# Side-chain changes in a minibinder against Treponema antigen TpF1

The starting design was a 63-residue minibinder, modelled with its first two helices lying against a helical face of the Treponema antigen TpF1.

Target sequence: MNMCTDGKKYHSTATSAAVGASAPGVPDARAIAAICEQLRQHVADLGVLYIKLHNYHWHIYGIEFKQVHELLEEYYVSVTEAFDTIAERLLQLGAQAPASMAEYLALSGIAEETEKEITIVSALARVKRDFEYLSTRFSQTQVLAAESGDAVTDGIITDILRTLGKAIWMLGATLKA

Starting binder sequence: DEALNRRVIDSLIRRYREVRDDPEDARQVAVLLQIFFKQIDPDSEAGRAFLAFAKENGIEVPR

Structure prediction before any mutation:
């Protein structure tokens, strides 16, 4: 059943989506397609952010370098876990996950880092901004999942939002100094 | 999309009320509300709904 794909890579004329409304509590093809569209963007965002966090992990300088170096590692470990979880959810929904750097750059709303040298304060502020962007986008997808009865996607997003919320709070406290 | 924004705010308010008796979970939902509010027009229907809810529940309004 090709509920989430917008491409022609999967050929299945025998599994056309049912015409008309689905039964209550069972997502229809359009709801699943809308969720998958958002999840593809989330995979791309997380892919770009993974590289961006490594950029900072390698190239930041300033006071408390060791602690921030380690914090950034914790962040990209969490980001890659979310990345894999969301990509696998796309597959479970019958869609493909974006799996090339070209697709990530085309779909992502997160800007790559282009400064050669960046202070700890600047890097952490930019990470916080990207986490806030993700939190907003994930909250939007979560509503779509909840309204369509996709409890699995809703639960996945709940866990990611919990992690993002902790990180954003921690970064806010760190940057107040 | 203002309609989607209102649905997001309403959903987060509902989740806050569901977990109100668990301080850690309630705090986490309040943070999500605050983050989302910063991204929307405070004069919109969604923004006003958050502001009313925040006042009622002692939730700090982000700057």
């Amino acid at each position: 059943m090709n509920m989430c794909t917008d491409g022609k890579k999967y050929h299945s004329t025998a599994t056309s989506a049912a015409v008309g409304a689905s039964a209550p509590g069972v997502p229809d093809a359009r709801a699943i397609a809308a969720i998958c569209e958002q999840l593809r963007q989330h995979v791309a965002d997380l892919g770009v952010l993974y590289i961006k966090l490594h950029n900072y992990h390698w190239h930041i300088y300033g006071i408390e370098f060791k602690q921030v170096h380690e914090l950034l590692e914790e962040y990209y470990v969490s980001v890659t876990e979310a990345f894999d979880t969301i990509a696998e959810r796309l597959l479970q929904l019958g869609a493909q996950a974006p799996a090339s750097m070209a697709e990530y750059l085309a779909l992502s709303g997160i800007a790559e880092e282009t400064e050669k040298e960046i202070t700890i304060v600047s890097a952490l502020a930019r990470v916080k901004r990207d986490f806030e962007y993700l939190s907003t986008r994930f909250s939007q997808t979560q509503v779509l999942a909840a309204e369509s009865g996709d409890a699995v996607t809703d639960g996945i997003i709940t866990d990611i939002l919990r992690t993002l919320g902790k990180a954003i709070w921690m970064l806010g406290a760190t940057l107040k100094a | 999309d203002e309609a989607l924004n209102r649905r997001v705010i309403d959903s987060l308010i509902r989740r806050y009320r569901e977990v109100r008796d668990d301080p850690e979970d309630a705090r986490q939902v309040a943070v999500l509300l605050q983050i989302f509010f910063k991204q929307i027009d405070p004069d919109s229907e969604a923004g006003r709904a958050f502001l009313a809810f925040a006042k009622e529940n002692g939730i700090e309004v982000p700057r």

On binder helix 1, Leu4 and Val8 met the target around Gln140, while Arg7 and Arg15 formed salt bridges with target Glu147 and Asp154. On helix 2, Asp25 and Gln28 engaged target Arg162, Leu32 rested on target Leu161, and Ile35, Phe36, Lys38 and Gln39 covered the region around target Glu132 and Thr136.

All structures and changes in binding were computed, not measured. Each variant was compared with its parent, the best design at that point.

## 1. p.Gln28Asp

Compared with the parent, p.Gln28Asp produced much tighter predicted binding. Gln28 had lain against target Arg162, whereas the shorter Asp met target Gly165 and Lys166. Binder Ser11 gained a hydrogen bond to target Gln142, and binder Arg27 and Val31 reached target Trp169 and Ile168, respectively. Binder Ile35 left target Ser135, and binder Phe36 left target Gln140. The benefit may have come from this wider reseating. Asp28 was carried forward.

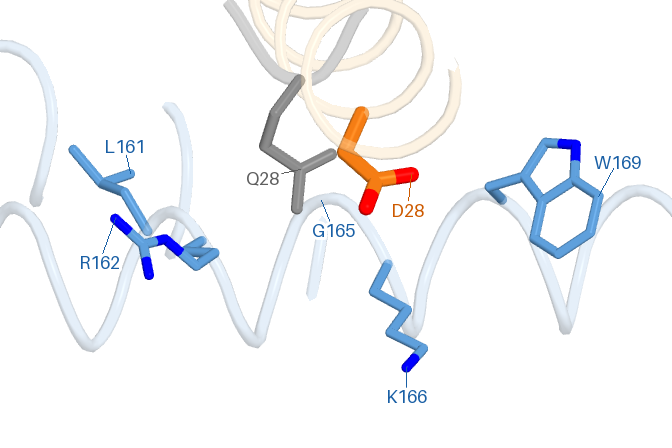
The p.Gln28Asp site, with the old side chain in gray, the new one in orange, and target Leu161, Arg162, Gly165, Lys166 and Trp169 in blue. Dashes in these pictures mark polar contacts in a single prediction; only those that persist from model to model count as bonds in the text.

## 2. p.Leu32Phe

Bearing p.Leu32Phe, the binder was predicted to bind far less strongly. Phe kept Leu's contacts with target Leu161 and Gly165, but the Ser11 hydrogen bond and the binder's Arg27 contact with target Trp169 disappeared. Despite new contacts around target Gln140, the rigid ring probably fitted poorly and displaced the binder. Leu32 stayed.

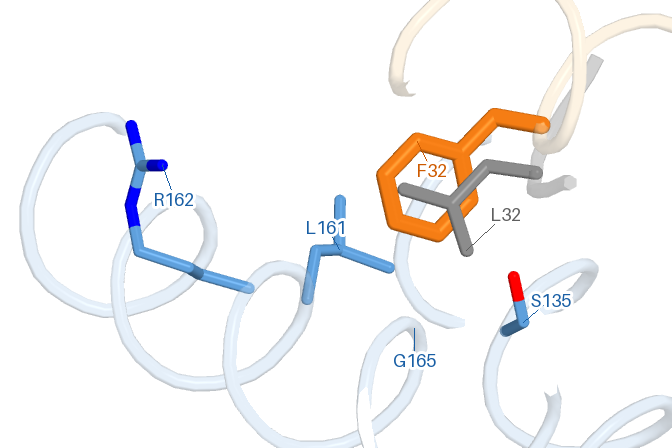
The p.Leu32Phe site with target Ser135, Leu161, Arg162 and Gly165.

## 3. p.Asp28Tyr

As a result of p.Asp28Tyr, predicted affinity increased. Tyr touched target Gly165 and Lys166 just as Asp had, so the contacts did not explain the gain, although a negative charge was evidently unnecessary here. This variant became the parent.

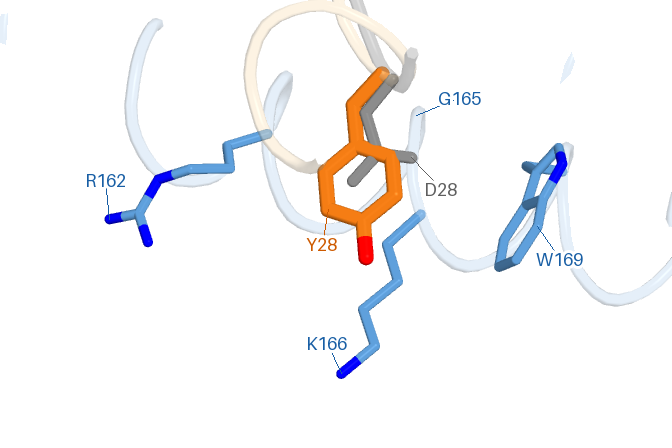
The p.Asp28Tyr site with target Arg162, Gly165, Lys166 and Trp169.

## 4. p.Val8Tyr + p.Asp25Thr

The pair p.Val8Tyr + p.Asp25Thr produced much looser predicted binding. In the parent, Val8 sat against target Ser139, Gln140 and Val143, and Asp25 against target Arg162. The variant could not be placed reliably on the target. Crowding by Tyr or loss of the acidic group could have contributed, and both mutations were dropped.

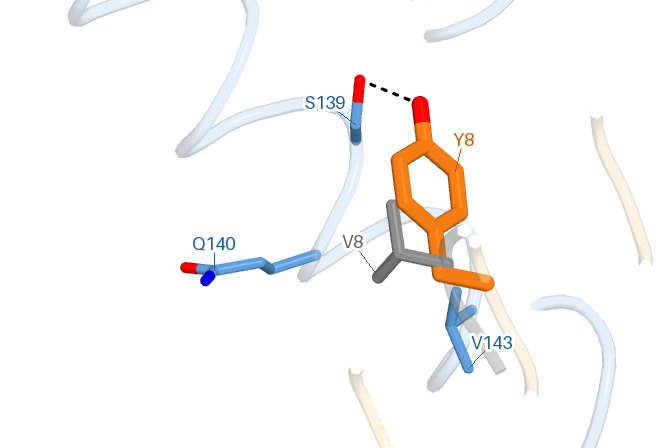
The p.Val8Tyr site with target Ser139, Gln140 and Val143.

## 5. p.Ile35Val + p.Phe36Tyr

With p.Ile35Val + p.Phe36Tyr, the binder was predicted to bind more strongly. The smaller Val35 stayed on target Glu132 but no longer reached target Ile168. Tyr36 kept Phe's contact with target Thr136 and added packing and a hydrogen bond to target Gln140. A hydroxyl plausibly suited this polar surface, though neither mutation was tested alone. Both were carried forward.

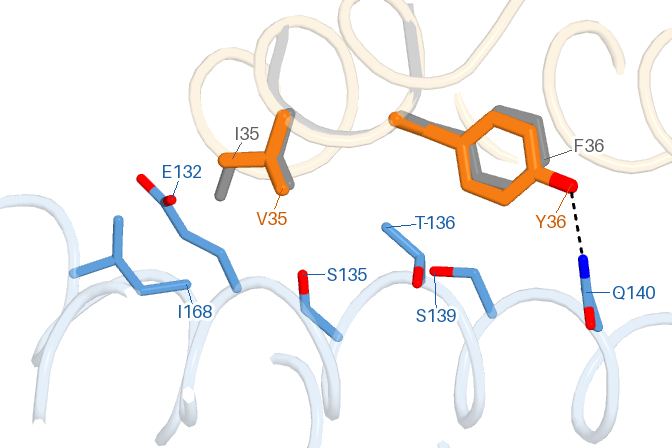
The p.Ile35Val + p.Phe36Tyr sites with target Glu132, Ser135, Thr136, Ser139, Gln140 and Ile168.

## 6. p.Leu32Tyr

Following p.Leu32Tyr, predicted affinity decreased. Tyr held target Leu161 but lost target Gly165, and binder Tyr28 and Val31 parted from target Trp169. Binder Arg15 gained polar contacts with target Gln142 and Asp154, while Ser11 lost its hydrogen bond. As with Phe, an aromatic ring seemed to disturb the seating of helix 2, and Leu32 was retained.

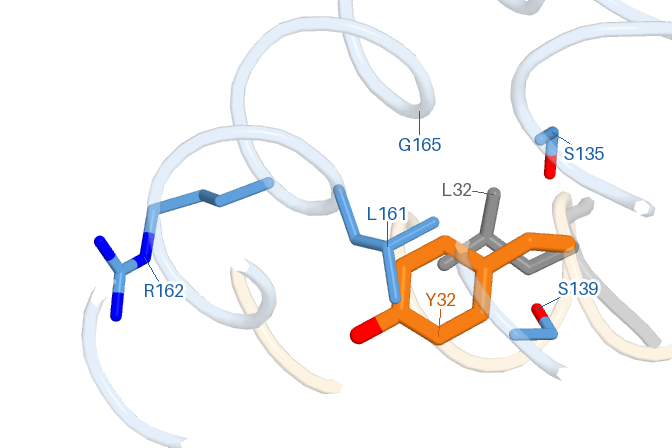
The p.Leu32Tyr site with target Ser135, Ser139, Leu161, Arg162 and Gly165.

## 7. p.Ala3Arg

Relative to the parent, p.Ala3Arg produced roughly equivalent predicted binding. Neither side chain made lasting contact with the target, so the added charge presumably had no partner. The parent was kept.

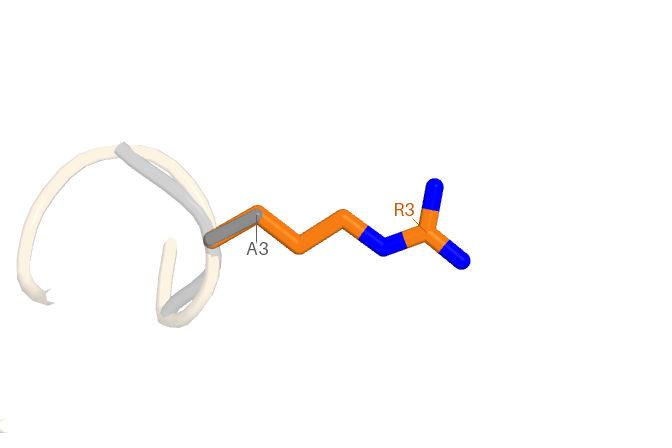
The p.Ala3Arg site, with no target residue near enough to be drawn.

## 8. p.Leu4Glu + p.Tyr28Arg

Carrying p.Leu4Glu + p.Tyr28Arg, the binder was predicted to bind far less strongly. Leu4 had rested on target Gln140, and Tyr28 by now spanned target Arg162, Gly165, Lys166 and Trp169. No dependable binding mode emerged for the variant. Arg28 may have been repelled by this basic patch, and Glu4 removed a nonpolar side chain, but the effects could not be separated. Neither was adopted.

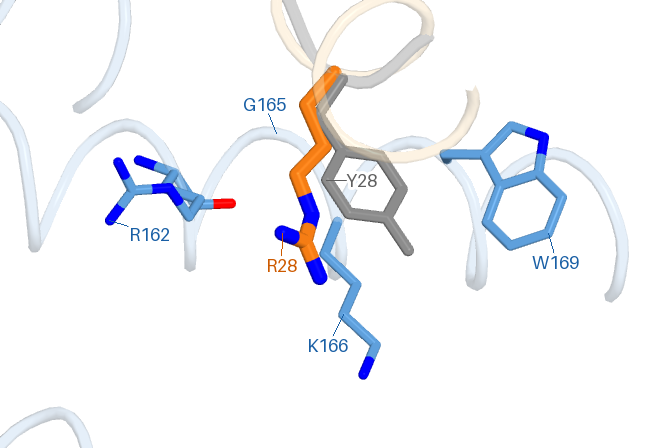
The p.Tyr28Arg site, with the variant laid onto the parent's pose beside target Arg162, Gly165, Lys166 and Trp169.

## 9. p.Arg15Gln

After p.Arg15Gln, predicted affinity approximately held. Arg15 had only grazed target Thr158 in the parent. Gln formed a hydrogen bond to target Gln142, and binder Val29 reached target Arg162. The new bond may simply have replaced one to water. Arg15 remained.

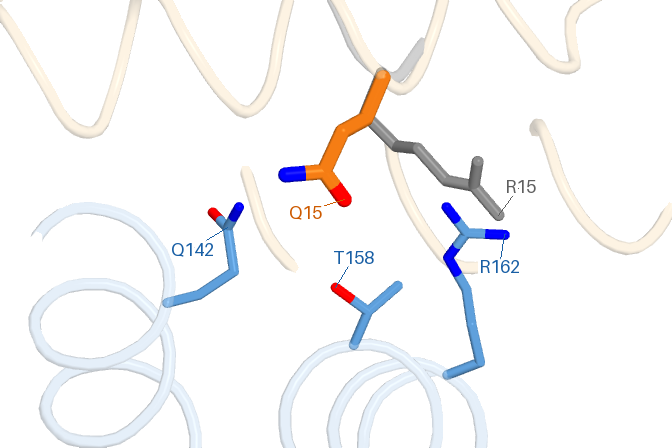
The p.Arg15Gln site with target Gln142, Thr158 and Arg162.

## 10. p.Arg7Trp + p.Arg27Tyr

Together, p.Arg7Trp + p.Arg27Tyr produced much looser predicted binding. Position 7 exchanged its salt bridge with target Glu147 for packing against target Val143, Leu144 and Glu147. Tyr27 lost Arg's contact with target Trp169, and binder Tyr28 and Val31 also left that ring. Withdrawal from target Trp169 was a plausible cause, though either mutation could have prompted it. Both were discarded.

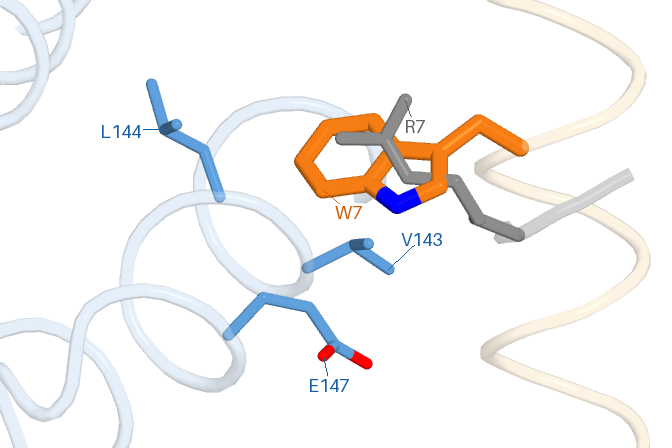
The p.Arg7Trp site with target Val143, Leu144 and Glu147.

## 11. p.Tyr28Glu + p.Val31Tyr

Bearing p.Tyr28Glu + p.Val31Tyr, the binder was expected to bind far less strongly. Glu28 replaced Tyr's broad packing with a salt bridge to target Arg162. Tyr31 kept Val's contacts with target Ile168 and Trp169 and also reached target Gly165. Binder Ser11, Arg27 and Leu32 lost their contacts with target Gln142, Trp169 and Gly165, respectively. The pair apparently shifted the binder, and the parent stood.

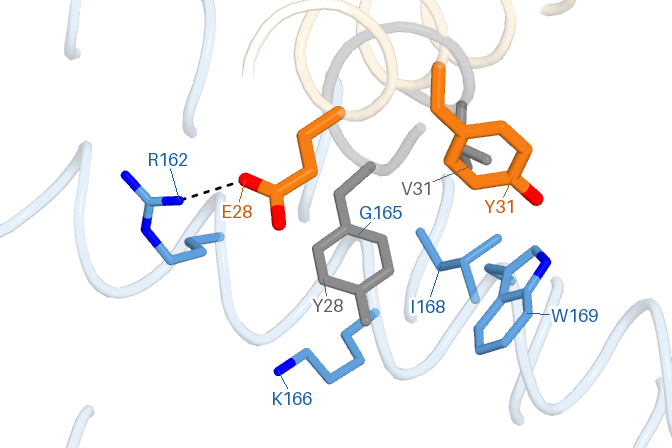
The p.Tyr28Glu + p.Val31Tyr sites with target Arg162, Gly165, Lys166, Ile168 and Trp169.

## 12. p.Lys38Ala

With p.Lys38Ala, predicted affinity was essentially unchanged. Lys38 had formed a salt bridge with target Glu132 while lying near the similarly charged target Lys128, and Ala made no persistent contact. Attraction and repulsion may have been cancelling each other. Lys38 stayed.

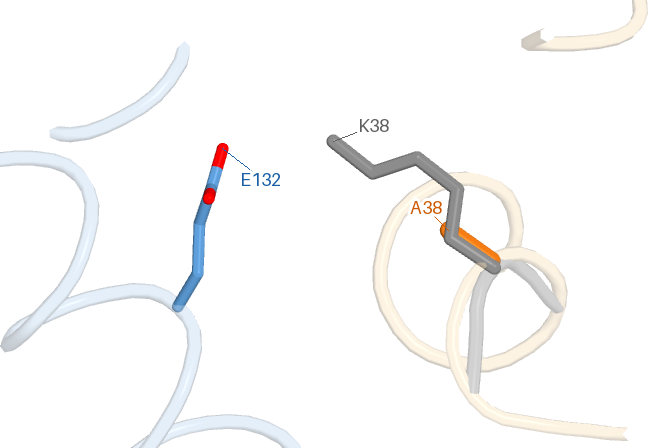
The p.Lys38Ala site with target Glu132.

## 13. p.Arg7Asp

Compared with the parent, p.Arg7Asp produced about equivalent predicted binding. The salt bridge with target Glu147 gave way to two negative charges close together. Tolerance of this reversal suggested that the bridge contributed little, perhaps because water screened it. The mutation was not kept.

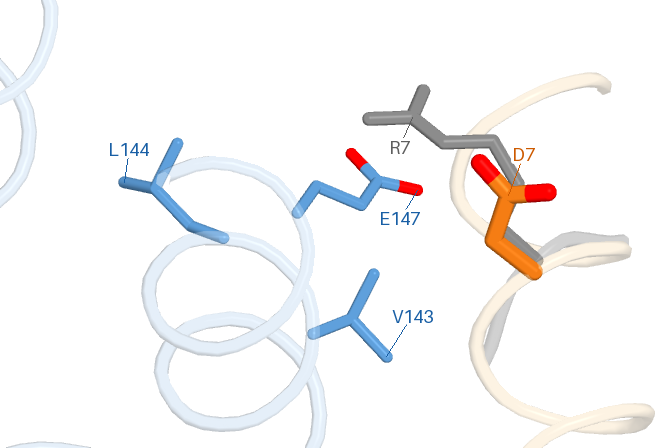
The p.Arg7Asp site with target Val143, Leu144 and Glu147.

## 14. p.Val35Leu

Carrying p.Val35Leu, the binder was predicted to bind less strongly. Leu kept Val's contact with target Glu132 and additionally reached target Ile168. The added contact did not explain the decline, but the larger side chain may have fitted awkwardly. Val35 was retained.

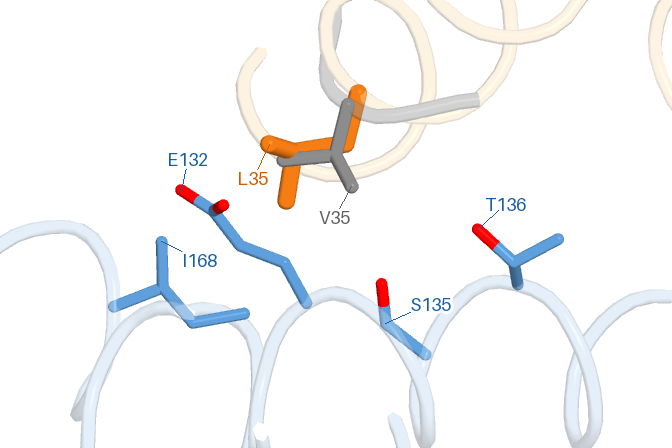
The p.Val35Leu site with target Glu132, Ser135, Thr136 and Ile168.

## 15. p.Val8Gln

As a result of p.Val8Gln, predicted affinity decreased sharply. Gln still touched target Gln140 and Val143 but lost target Ser139. Binder Leu4 left target Gln140, and the hydrogen bonds from binder Ser11 and Tyr36 vanished, although binder Gln39 gained one to target Thr136. A compact, nonpolar side chain here probably positioned its neighbours, and Val8 stayed.

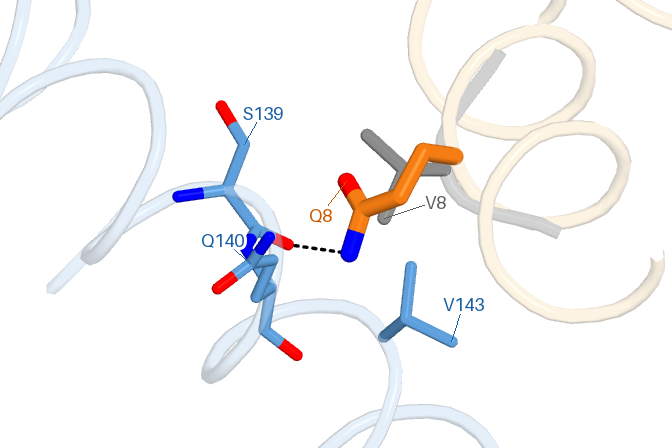
The p.Val8Gln site with target Ser139, Gln140 and Val143.

## 16. p.Arg15Ala + p.Tyr28Asn

The combination p.Arg15Ala + p.Tyr28Asn produced roughly equivalent predicted binding. Ala15 gave up Arg's marginal contact with target Thr158. Asn28 kept target Gly165 and Lys166 but lost target Arg162 and Trp169. Unless the mutations offset each other, a ring was not essential at position 28. The parent was kept.

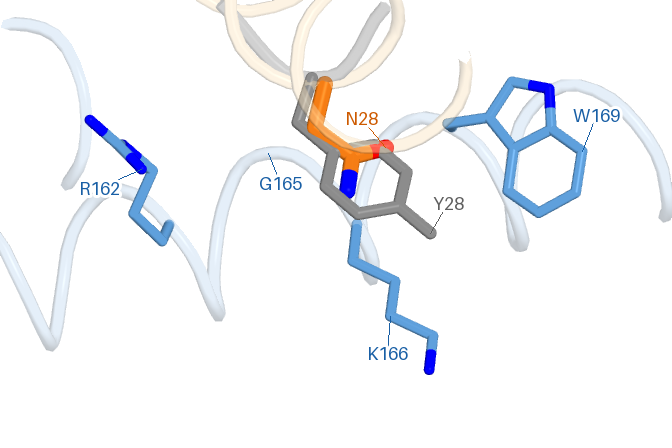
The p.Tyr28Asn site with target Arg162, Gly165, Lys166 and Trp169.

## 17. p.Val8Asp + p.Arg27Lys

With p.Val8Asp + p.Arg27Lys, the binder was predicted to bind far less strongly. The mutations replaced side chains that had rested on target Ser139, Gln140 and Val143 and on target Trp169, and the variant's placement was uncertain. Burying a charge at position 8 would probably be costly, but Lys27 may also have contributed. Neither was carried forward.

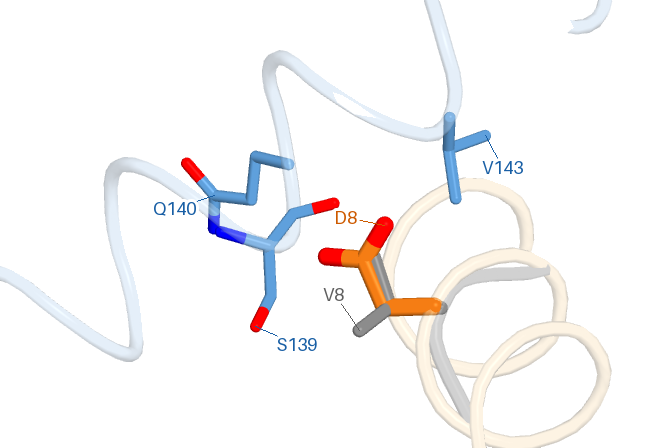
The p.Val8Asp site, with the variant laid onto the parent's pose beside target Ser139, Gln140 and Val143.

## The best design and what the target favors

The best design was variant 5, which differed from the start by p.Gln28Tyr + p.Ile35Val + p.Phe36Tyr. It was predicted to bind far more strongly than the start, with a confidently modelled interface.

Final binder sequence: DEALNRRVIDSLIRRYREVRDDPEDARYVAVLLQVYFKQIDPDSEAGRAFLAFAKENGIEVPR

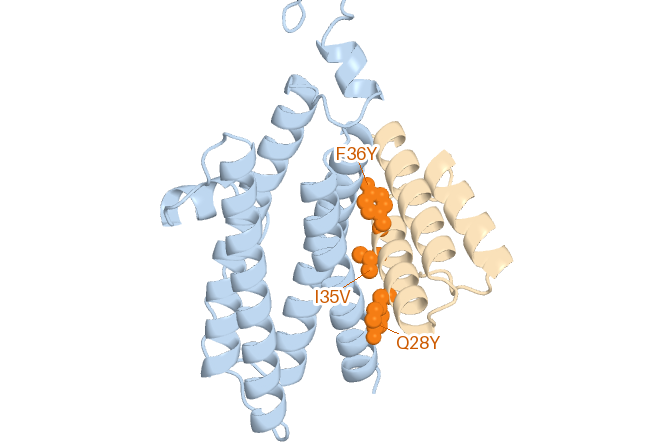
The final complex, with the target in pale blue, the binder in pale orange and the side chains that differ from the start as orange spheres.

The predictions favored compact aliphatic side chains at the centre of the interface: binder Val8 against target Ser139, Gln140 and Val143, and binder Leu32 against target Leu161 and Gly165. Binder Val35 with Tyr36 suited the surface from target Glu132 to Gln140. At binder position 28, they favored a side chain reaching target Gly165 and Lys166, with Tyr ahead of Asp and Asn apparently comparable to Tyr.

The binder's Ser11 hydrogen bond to target Gln142 and the packing of binder Arg27, Tyr28 and Val31 around target Trp169 often disappeared in variants with weaker predicted binding, so both appeared worth preserving. Binder positions 3, 7, 15 and 38 tolerated changes in charge, and their salt bridges, where present, seemed dispensable.

The predictions argued against aromatic rings at binder position 32, Leu at 35 and Gln at 8. Tyr or Asp at 8, Glu at 4, Thr at 25, Trp at 7, Tyr or Lys at 27, Arg or Glu at 28 and Tyr at 31 also warranted caution, although each fared poorly only as part of a pair.